# Reading an antibody interface on a UPF0235 protein

A phenylalanine near the start of the target chain lies in a short strand, where several antibody side chains gather around its ring. The target is the UPF0235 protein FRD01_16450 from Microvenator marinus, possibly just one domain of it, and the binder is an antibody Fv. Nothing here was measured experimentally: structures and binding effects alike are computational predictions.

Target sequence: MSVFEAKDGGTLIRVYAAPRASKEAVIGEFDGMLKVAVKAPPVDGAANKAFEKFLGKKLGSPVTLVSGASGRRKVFWVEMDPEDVAARLA

Starting heavy and light chains: VH: DVQLVESGGGLVQPGGSRKLSCAASGFTFSSYDMHWVRQAPEMGLEWVAYISSDGSKKYYGDTVKGRFTISRDNPKNTLFLQMTSLRSEDTAMYYCARGRRIAPNLYSPMNYWGQGTSVTVSS VL: NIMLTQSPSSLAVSAGERVTMSCKSTQSVLYTFFALNLLAWYQQKPGQSPKLLIYWASWRRSGVPDRFTGSGSGTDFTLTINSVQPEDLAVYYCHQTYSGFTFGGGTKLEIK

Predicted starting complex, target first:
């Protein structure tokens, strides 16, 4: 199962969230999701905004959380073609 | 609009040489990898050669390795295939095609193709 | 080298019928970092150059009709046309970019 899905002219990214990490990074596939680490603590809102900011910076485009606000299994959306998403995250 | 236009085909004798060209337009040529793919009459597609966007990596199919050389002139938006020691089994339509290396060991498929140029190797 | 075997080699159907064709690889084509199967499908209509229909096994390229569906993973892949149209007359090729750049032998689709 791919970590990406096409939606509404953009790309959904299935993320396994790893907050409170020493480094911010895209780690790779875990359980059908893309494991992403951020430094922010796993406090609601703070971690989600940190993921949006990190992914947005990595992709060069605004990233929106679309599900999983309170869990480790999150889905984000970005208005980018999936090959460009893969290129920026690889 | 992305366009790829091959030229330089024609009739050639066995053992001969021929250089094919592919003129690219409608995209930043130097940002993309390129391929040559051929198709013998009434046959399937055979990948021939690959060149990276900066020309630093080149790969060849086993049937042409040592005889064909892929190259590119990025300022002129042109891809080349130098063919030598031609054989009758090299008779085919030759296509250039645009690819992309997304990351090390992650290559996209060829998303734009030219119309092809025909090479006939006959004695 | 990864070999791709397509079946059947040819078939003929009536317009409106459902068509399924197979592509099997000798090795997995899974790119693990993103869990992407690096398998594509091309359509080649008579007298034309190939056109990319589907990449990463199941992703339709923009502009490809949704009657075309790619599925499968690892080594076994399927292209399905759920209501064949007369303009779908073509040879269909699978293609992998995991190791090298090999094509399958093609499946020729004819419309009765």
């Amino acid at each position: 199962m791919s970590v990406f899905e096409a939606k509404d002219g953009g790309t959904l990214i299935r993320v396994y969230a790893a907050p409170r990490a020493s480094k911010e990074a895209v780690i790779g596939e875990f359980d059908g999701m893309l494991k992403v680490a951020v430094k922010a603590p796993p406090v609601d809102g703070a971690a989600n905004k940190a993921f949006e900011k990190f992914l947005g910076k990595k992709l060069g485009s605004p990233v929106t959380l679309v599900s999983g606000a309170s869990g480790r299994r999150k889905v984000f959306w970005v208005e980018m073609d999936p090959e460009d998403v893969a290129a920026r995250l690889a | 609009d992305v366009q790829l236009v091959e030229s330089g085909g024609g009739l050639v004798q066995p053992g001969g040489s021929r250089k094919l060209s592919c003129a690219a337009s409608g995209f930043t040529f130097s940002s993309y990898d390129m391929h040559w793919v051929r198709q013998a009459p009434e046959m399937g597609l055979e990948w021939v050669a690959y060149i990276s966007s900066d020309g630093s990596k080149k790969y060849y199919g086993d049937t042409v390795k040592g005889r064909f050389t892929i190259s590119r002139d990025n300022p002129k938006n042109t891809l080349f295939l130098q063919m030598t020691s031609l054989r009758s089994e090299d008779t085919a339509m030759y296509y250039c095609a645009r690819g992309r290396r997304i990351a090390p060991n992650l290559y996209s498929p060829m998303n734009y193709w030219g119309q092809g140029t025909s090479v006939t190797v006959s004695s | 080298n990864i070999m791709l075997t397509q079946s059947p080699s040819s078939l003929a159907v009536s317009a409106g019928e459902r068509v399924t064709m197979s592509c099997k690889s000798t090795q997995s084509v899974l790119y693990t970092f993103f869990a992407l199967n690096l398998l594509a499908w091309y359509q080649q209509k008579p007298g034309q150059s190939p056109k990319l229909l589907i990449y990463w096994a199941s992703w339709r390229r923009s502009g490809v009709p949704d009657r075309f569906t790619g599925s499968g993973s690892g080594t076994d892949f399927t292209l399905t046309i759920n209501s064949v149209q007369p303009e779908d007359l073509a040879v269909y090729y699978c293609h992998q970019t995991y190791s090298g750049f090999t094509f399958g032998g093609g499946t020729k689709l004819e419309i009765k």

Numbering runs sequentially along each chain. That phenylalanine, target F4, meets light-chain F34, L36 and W59. Light-chain F33 lies along a target strand at V26 to E29. A target helix spanning P82 to L89 faces light-chain W56 and heavy-chain R100 and I102.

Each candidate makes one edit to the template, meaning the best design so far, and is compared with it.

## 1. Light-chain position 34

Is F to W at position 34 worth pursuing? No, it is predicted to bind far worse. In the template, this CDR-L1 ring nestles among target V3, F4, L34, A86, L89 and A90, while its backbone hydrogen-bonds to that of V3. With tryptophan, no reliable bound arrangement emerges. The larger ring may not fit this hydrophobic pocket.

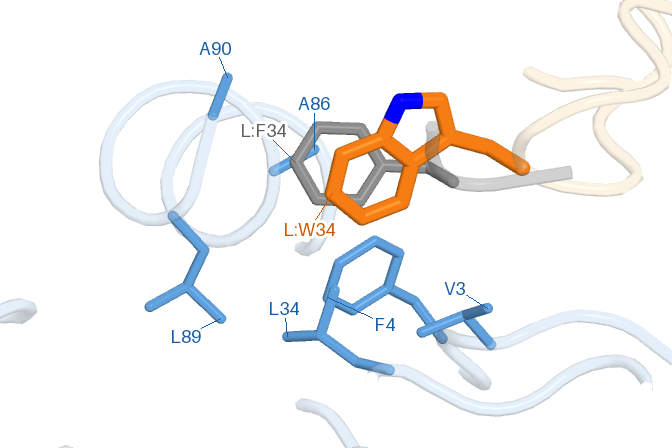
Light-chain F to W at position 34 among target V3, F4, L34, A86, L89 and A90, with the old side chain gray, the new one orange and target residues blue. Only one of the repeated predictions is pictured each time, with dashes for its possible hydrogen bonds; the description keeps to bonds found in a majority of the models.

## 2. Light-chain position 33

Does F to E at position 33 favour binding or disfavour it? It strongly disfavours it, the prediction says. The CDR-L1 phenylalanine covers target V26, I27 and G28 and forms a backbone hydrogen bond with E29. The glutamate candidate cannot be placed with confidence. A negative charge probably suits neither that nonpolar surface nor the acidic neighbour.

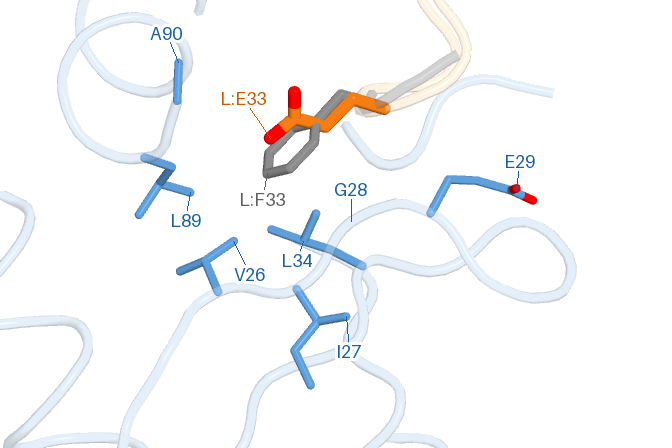
Light-chain F to E at position 33, laid onto the template's pose near target V26, I27, G28 and E29.

## 3. Heavy-chain position 104

Should P to K at position 104 be avoided? No, it gives a large predicted boost. Neither proline nor lysine makes lasting contact with the target from this CDR-H3 position, so contacts do not explain the gain. A freer loop backbone or a positive charge facing an acidic site might help, but both are guesses. This candidate becomes the template.

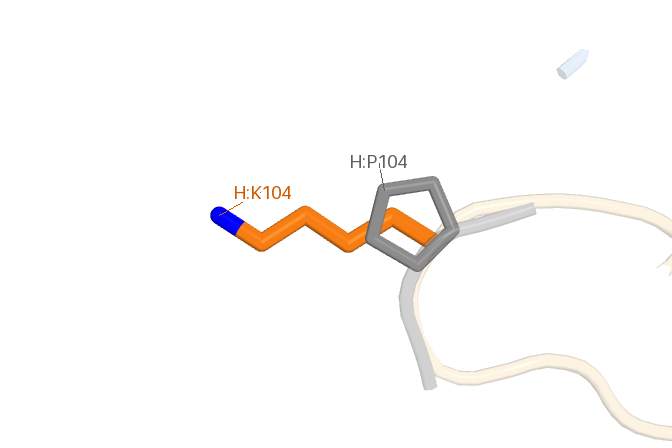
Heavy-chain P to K at position 104, with no target residue close enough to draw.

## 4. Heavy-chain position 109

Is P to I at position 109 enhancing, neutral or detrimental for affinity? It is computed to be highly detrimental. This CDR-H3 proline only grazes target E83, whereas isoleucine presses against it. Several light-chain contacts appear too, but heavy-chain I102 lets go of target E83 and A86, and light-chain F34 loses its hydrogen bond to target V3. Proline may be holding the loop in a useful shape.

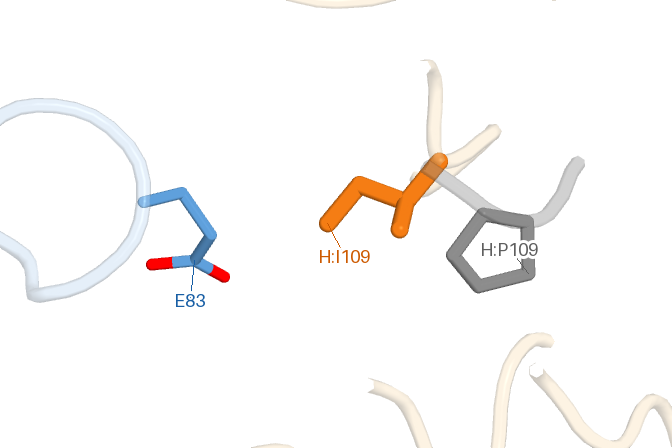
Heavy-chain P to I at position 109 beside target E83.

## 5. Light-chain position 33

Is there any binding benefit from F to H at position 33? None; it is a serious predicted liability. Phenylalanine's contact with target V26, I27 and G28 gives way to a complex with no dependable arrangement. Histidine is aromatic but smaller and more polar, which suggests that a flat ring alone is not enough.

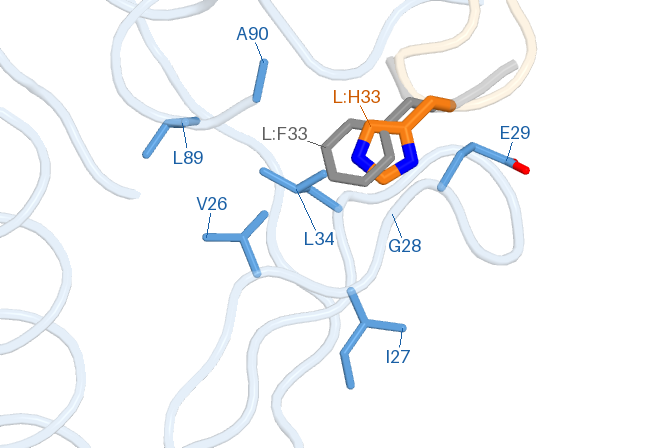
Light-chain F to H at position 33, laid onto the template's pose near target V26, I27, G28 and E29.

## 6. Light-chain position 34

Is F to I at position 34 worth pursuing? No, modelled binding is far weaker. Isoleucine still reaches target F4, L34, A86, L89 and A90, but loses both the packing and the hydrogen bond with V3. New contacts from light-chain F33 and A35 do not compensate. A side chain that branches beside the backbone may fill this pocket poorly, however hydrophobic it is.

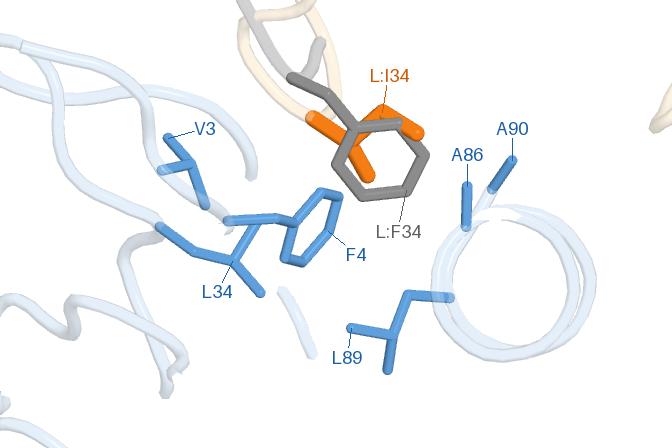
Light-chain F to I at position 34 among target V3, F4, L34, A86, L89 and A90.

## 7. Light-chain position 34

Does F to L at position 34 favour binding or disfavour it? It is predicted to disfavour it. Leucine keeps target A86, L89 and A90 but gives up V3, F4 and L34, the strand-facing side of the pocket, despite some new contacts nearby. Phenylalanine seems better shaped to span both sides. Leucine suffers less than isoleucine while touching less, so contacts alone do not explain their order.

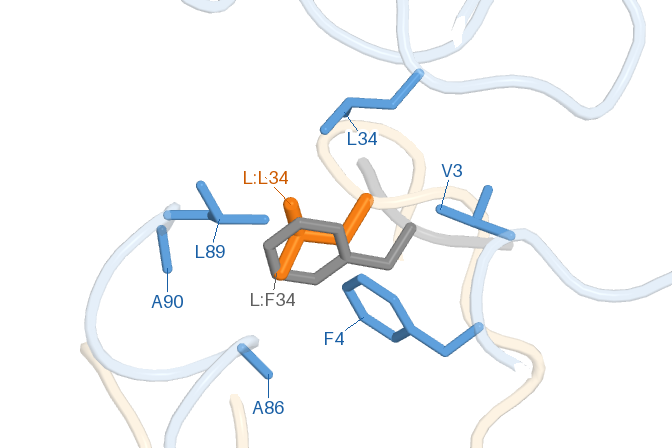
Light-chain F to L at position 34 among target V3, F4, L34, A86, L89 and A90.

## 8. Light-chain position 59

Should W to F at position 59 be avoided? No, it improves predicted binding. The CDR-L2 tryptophan rests against target F4, E5, A6 and P82, and phenylalanine keeps all but A6. Meanwhile light-chain Y55 reaches target E83, and light-chain W56 reaches target A86. The smaller ring may let its neighbours settle closer to the helix. The edit joins the template.

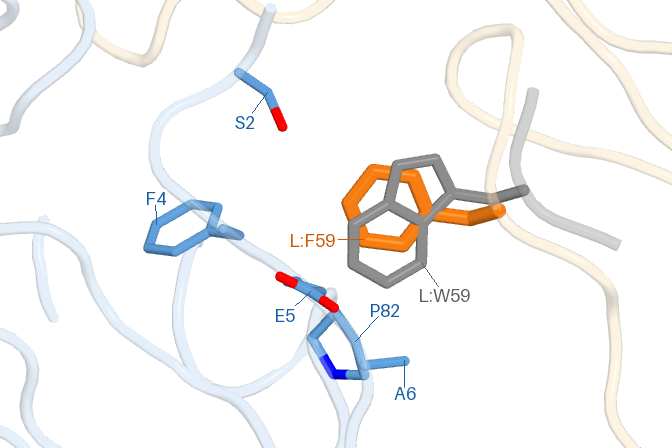
Light-chain W to F at position 59 near target S2, F4, E5, A6 and P82.

## 9. Heavy-chain position 109

How would you classify P to D at position 109: enhancing, neutral or detrimental? Severely detrimental, by prediction. Proline's faint touch on target E83 disappears and the binder shifts. The salt bridge from heavy-chain R100 to target D84 breaks, and the helix contacts just gained by light-chain Y55 and W56 vanish. Charge repulsion may contribute, but uncharged isoleucine also fares badly, which points to the loss of proline itself.

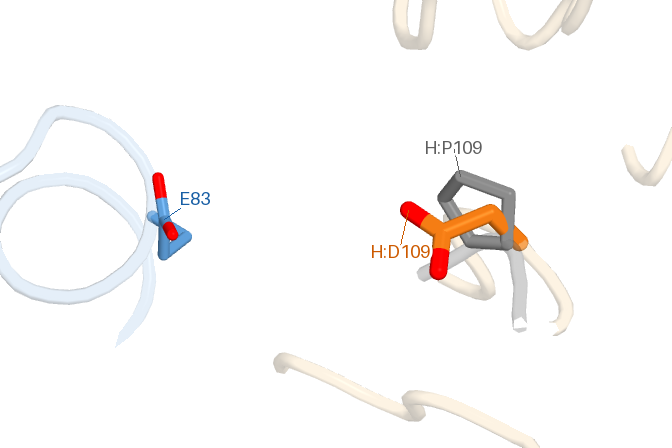
Heavy-chain P to D at position 109 near target E83.

## 10. Heavy-chain position 102

Any binding benefit from I to V at position 102? Essentially no benefit and no harm is predicted. Valine, a methyl group shorter, touches target E83, A86 and A87 just as the CDR-H3 isoleucine does, and heavy-chain S108 gains a hydrogen bond to target E83. Either compact side chain seems adequate for this helix face. The template keeps isoleucine.

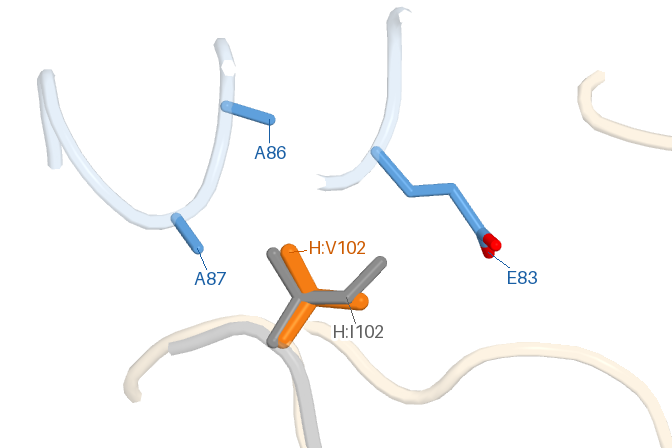
Heavy-chain I to V at position 102 against target E83, A86 and A87.

## 11. Heavy-chain position 106

Is L to I at position 106 worth pursuing? No, it is expected to bind worse. The CDR-H3 leucine just brushes target A86, and isoleucine loses even that. Moving the branch toward the backbone probably shortens the useful reach. The hydrogen bond from heavy-chain S108 to target E83 appears again without rescuing the candidate.

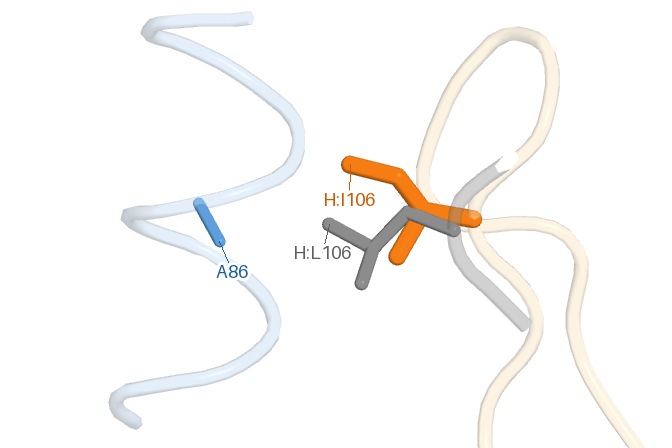
Heavy-chain L to I at position 106 near target A86.

## 12. Heavy-chain position 106

Does L to F at position 106 favour binding or disfavour it? It favours it in the prediction. The longer ring turns leucine's marginal touch into real contact with target A86, plausibly closing a gap. Heavy-chain S108 bonds to target E83, light-chain F33 reaches target A90, and light-chain F59 trades target E5 for S2. Light-chain F34 loses its hydrogen bond to target V3, which therefore looks dispensable. This candidate is the new template.

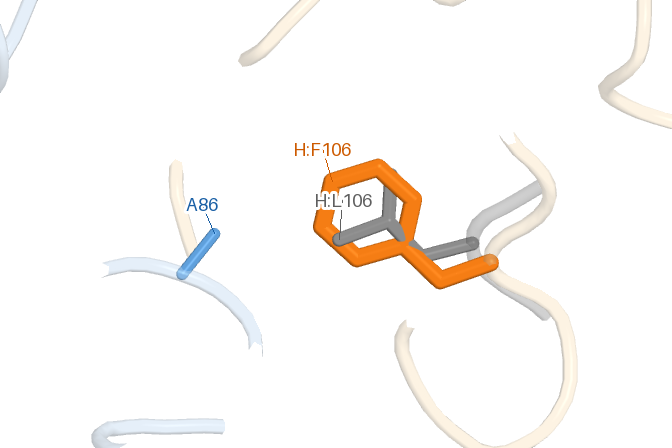
Heavy-chain L to F at position 106 near target A86.

## 13. Light-chain position 33

Should F to I at position 33 be avoided? Yes, predicted binding drops sharply. The backbone hydrogen bond to target E29 survives, but the contacts with V26, I27, G28 and A90 all go. Glycine has no side chain, so the surface at target G28 probably welcomes a broad nonpolar ring that isoleucine cannot imitate.

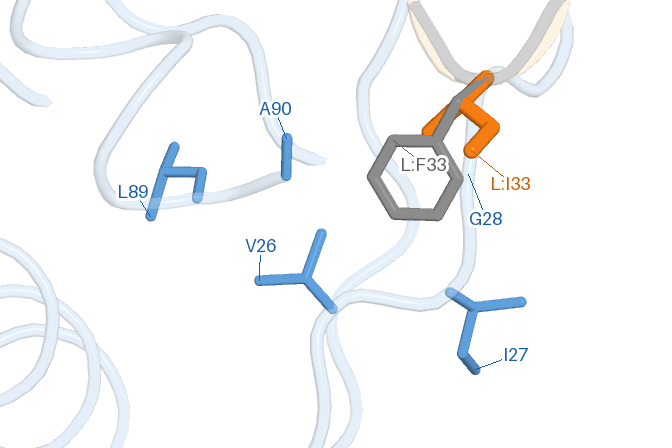
Light-chain F to I at position 33 near target V26, I27, G28 and A90.

## 14. Light-chain position 56

Is W to D at position 56 enhancing, neutral or detrimental? Strongly detrimental to computed affinity. The CDR-L2 tryptophan lies across target P82, E83 and A86. With aspartate, the antibody docks differently, and the new residue forms a salt bridge with target K35 and a hydrogen bond with Y16. These attractive pairings apparently cannot replace a large ring on the helix, where an acid would also face target E83.

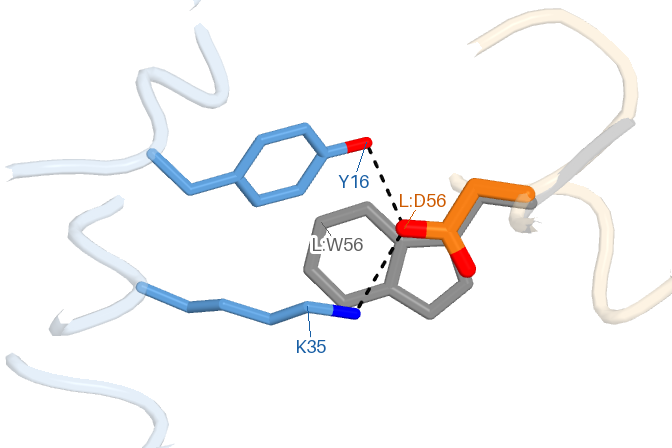
Light-chain W to D at position 56 near target Y16 and K35, with the old binder laid onto the new pose.

## 15. Light-chain position 34

Any binding benefit from F to L at position 34 in the current template? None; it remains a predicted liability. Leucine now holds only target F4 and A86, releasing V3, L34, L89 and A90. This template already lacks the hydrogen bond to target V3, so poorer filling of the pocket is the likelier cause.

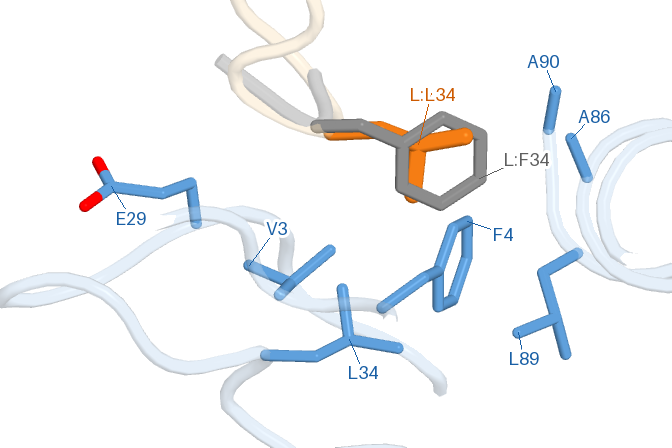
Light-chain F to L at position 34 among target V3, F4, L34, A86, L89 and A90.

## 16. Heavy-chain position 108

Is S to G at position 108 worth pursuing? Not for binding, which is predicted to stay about the same. Glycine removes the CDR-H3 serine's hydrogen bond to target E83 and leaves only a slight touch. The bond seems worth little, perhaps because water can satisfy the same groups. Serine stays.

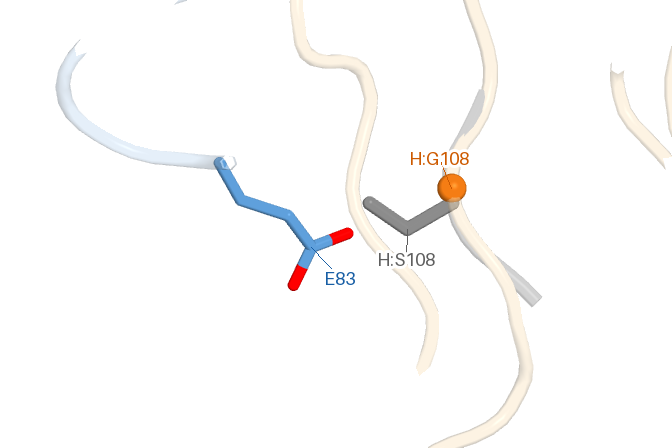
Heavy-chain S to G at position 108 beside target E83.

## 17. Heavy-chain position 100

Does R to H at position 100 favour binding or disfavour it? It disfavours modelled binding. The CDR-H3 arginine forms a salt bridge with target D84, while histidine makes no lasting contact, and heavy-chain S108 also loses its bond to target E83. Being shorter and mostly uncharged, histidine is presumably a poor partner for the aspartate.

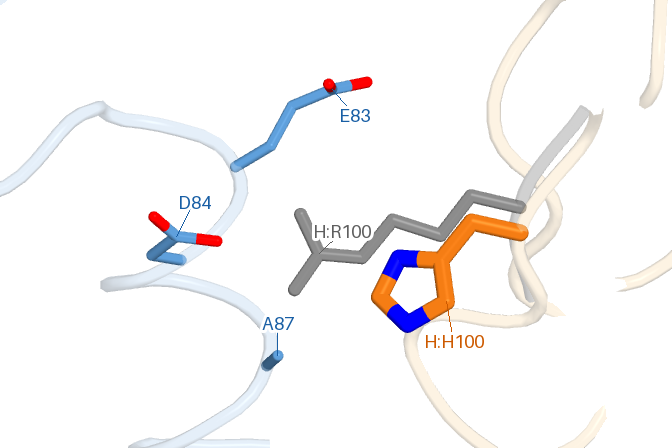
Heavy-chain R to H at position 100 near target E83, D84 and A87.

## 18. Heavy-chain position 102

Should I to F at position 102 be avoided? Yes, predicted binding drops. Phenylalanine keeps target E83 and A87 but loses A86, and the bond from heavy-chain S108 to target E83 goes too. Since valine is tolerated, the ring is probably too bulky to sit as snugly on the helix.

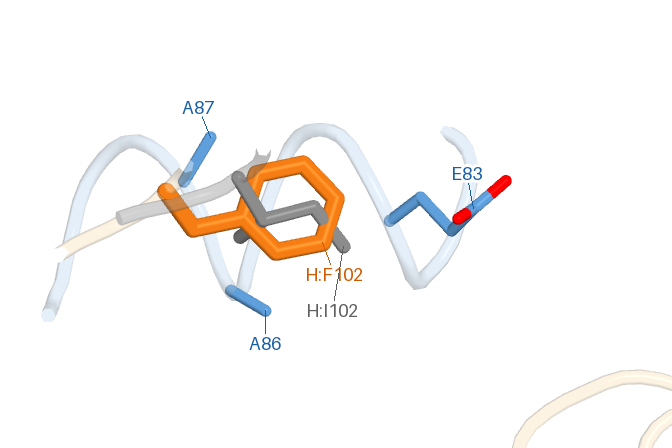
Heavy-chain I to F at position 102 near target E83, A86 and A87.

## The resulting design

The best design overall is candidate 12, which carries heavy-chain P to K at position 104, heavy-chain L to F at position 106 and light-chain W to F at position 59. It is predicted to bind far better than the starting design, with a confidently modelled interface.

Final sequences: VH: DVQLVESGGGLVQPGGSRKLSCAASGFTFSSYDMHWVRQAPEMGLEWVAYISSDGSKKYYGDTVKGRFTISRDNPKNTLFLQMTSLRSEDTAMYYCARGRRIAKNFYSPMNYWGQGTSVTVSS VL: NIMLTQSPSSLAVSAGERVTMSCKSTQSVLYTFFALNLLAWYQQKPGQSPKLLIYWASFRRSGVPDRFTGSGSGTDFTLTINSVQPEDLAVYYCHQTYSGFTFGGGTKLEIK

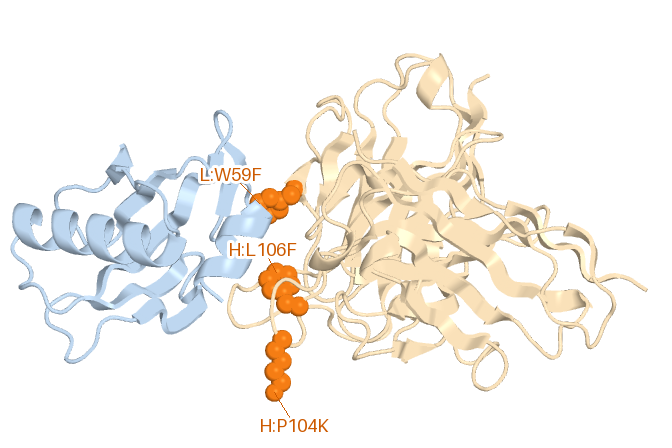
The whole final complex, with the target pale blue, the binder pale orange and the side chains that differ from the start as orange spheres.

## What this target wants

The predictions favour aromatic side chains on the target's nonpolar surfaces. Light-chain position 33 wants phenylalanine over target V26 to G28, and position 34 wants it in the pocket between target F4 and the helix. Every replacement tried at either position lowers predicted binding. Light-chain W56 is worth keeping on the helix, while position 59 prefers phenylalanine to tryptophan beside target F4 and P82.

In the heavy chain, the predictions favour arginine at position 100 for target D84, compact isoleucine or valine at 102, phenylalanine at 106 to reach target A86, and proline at 109. Lysine at 104 is favoured for reasons the contacts leave open, and serine at 108 appears optional.

They argue against acids near target E29 and E83, extra bulk at light-chain 34 or heavy-chain 102, and giving up a well-seated ring for a new hydrogen bond or salt bridge.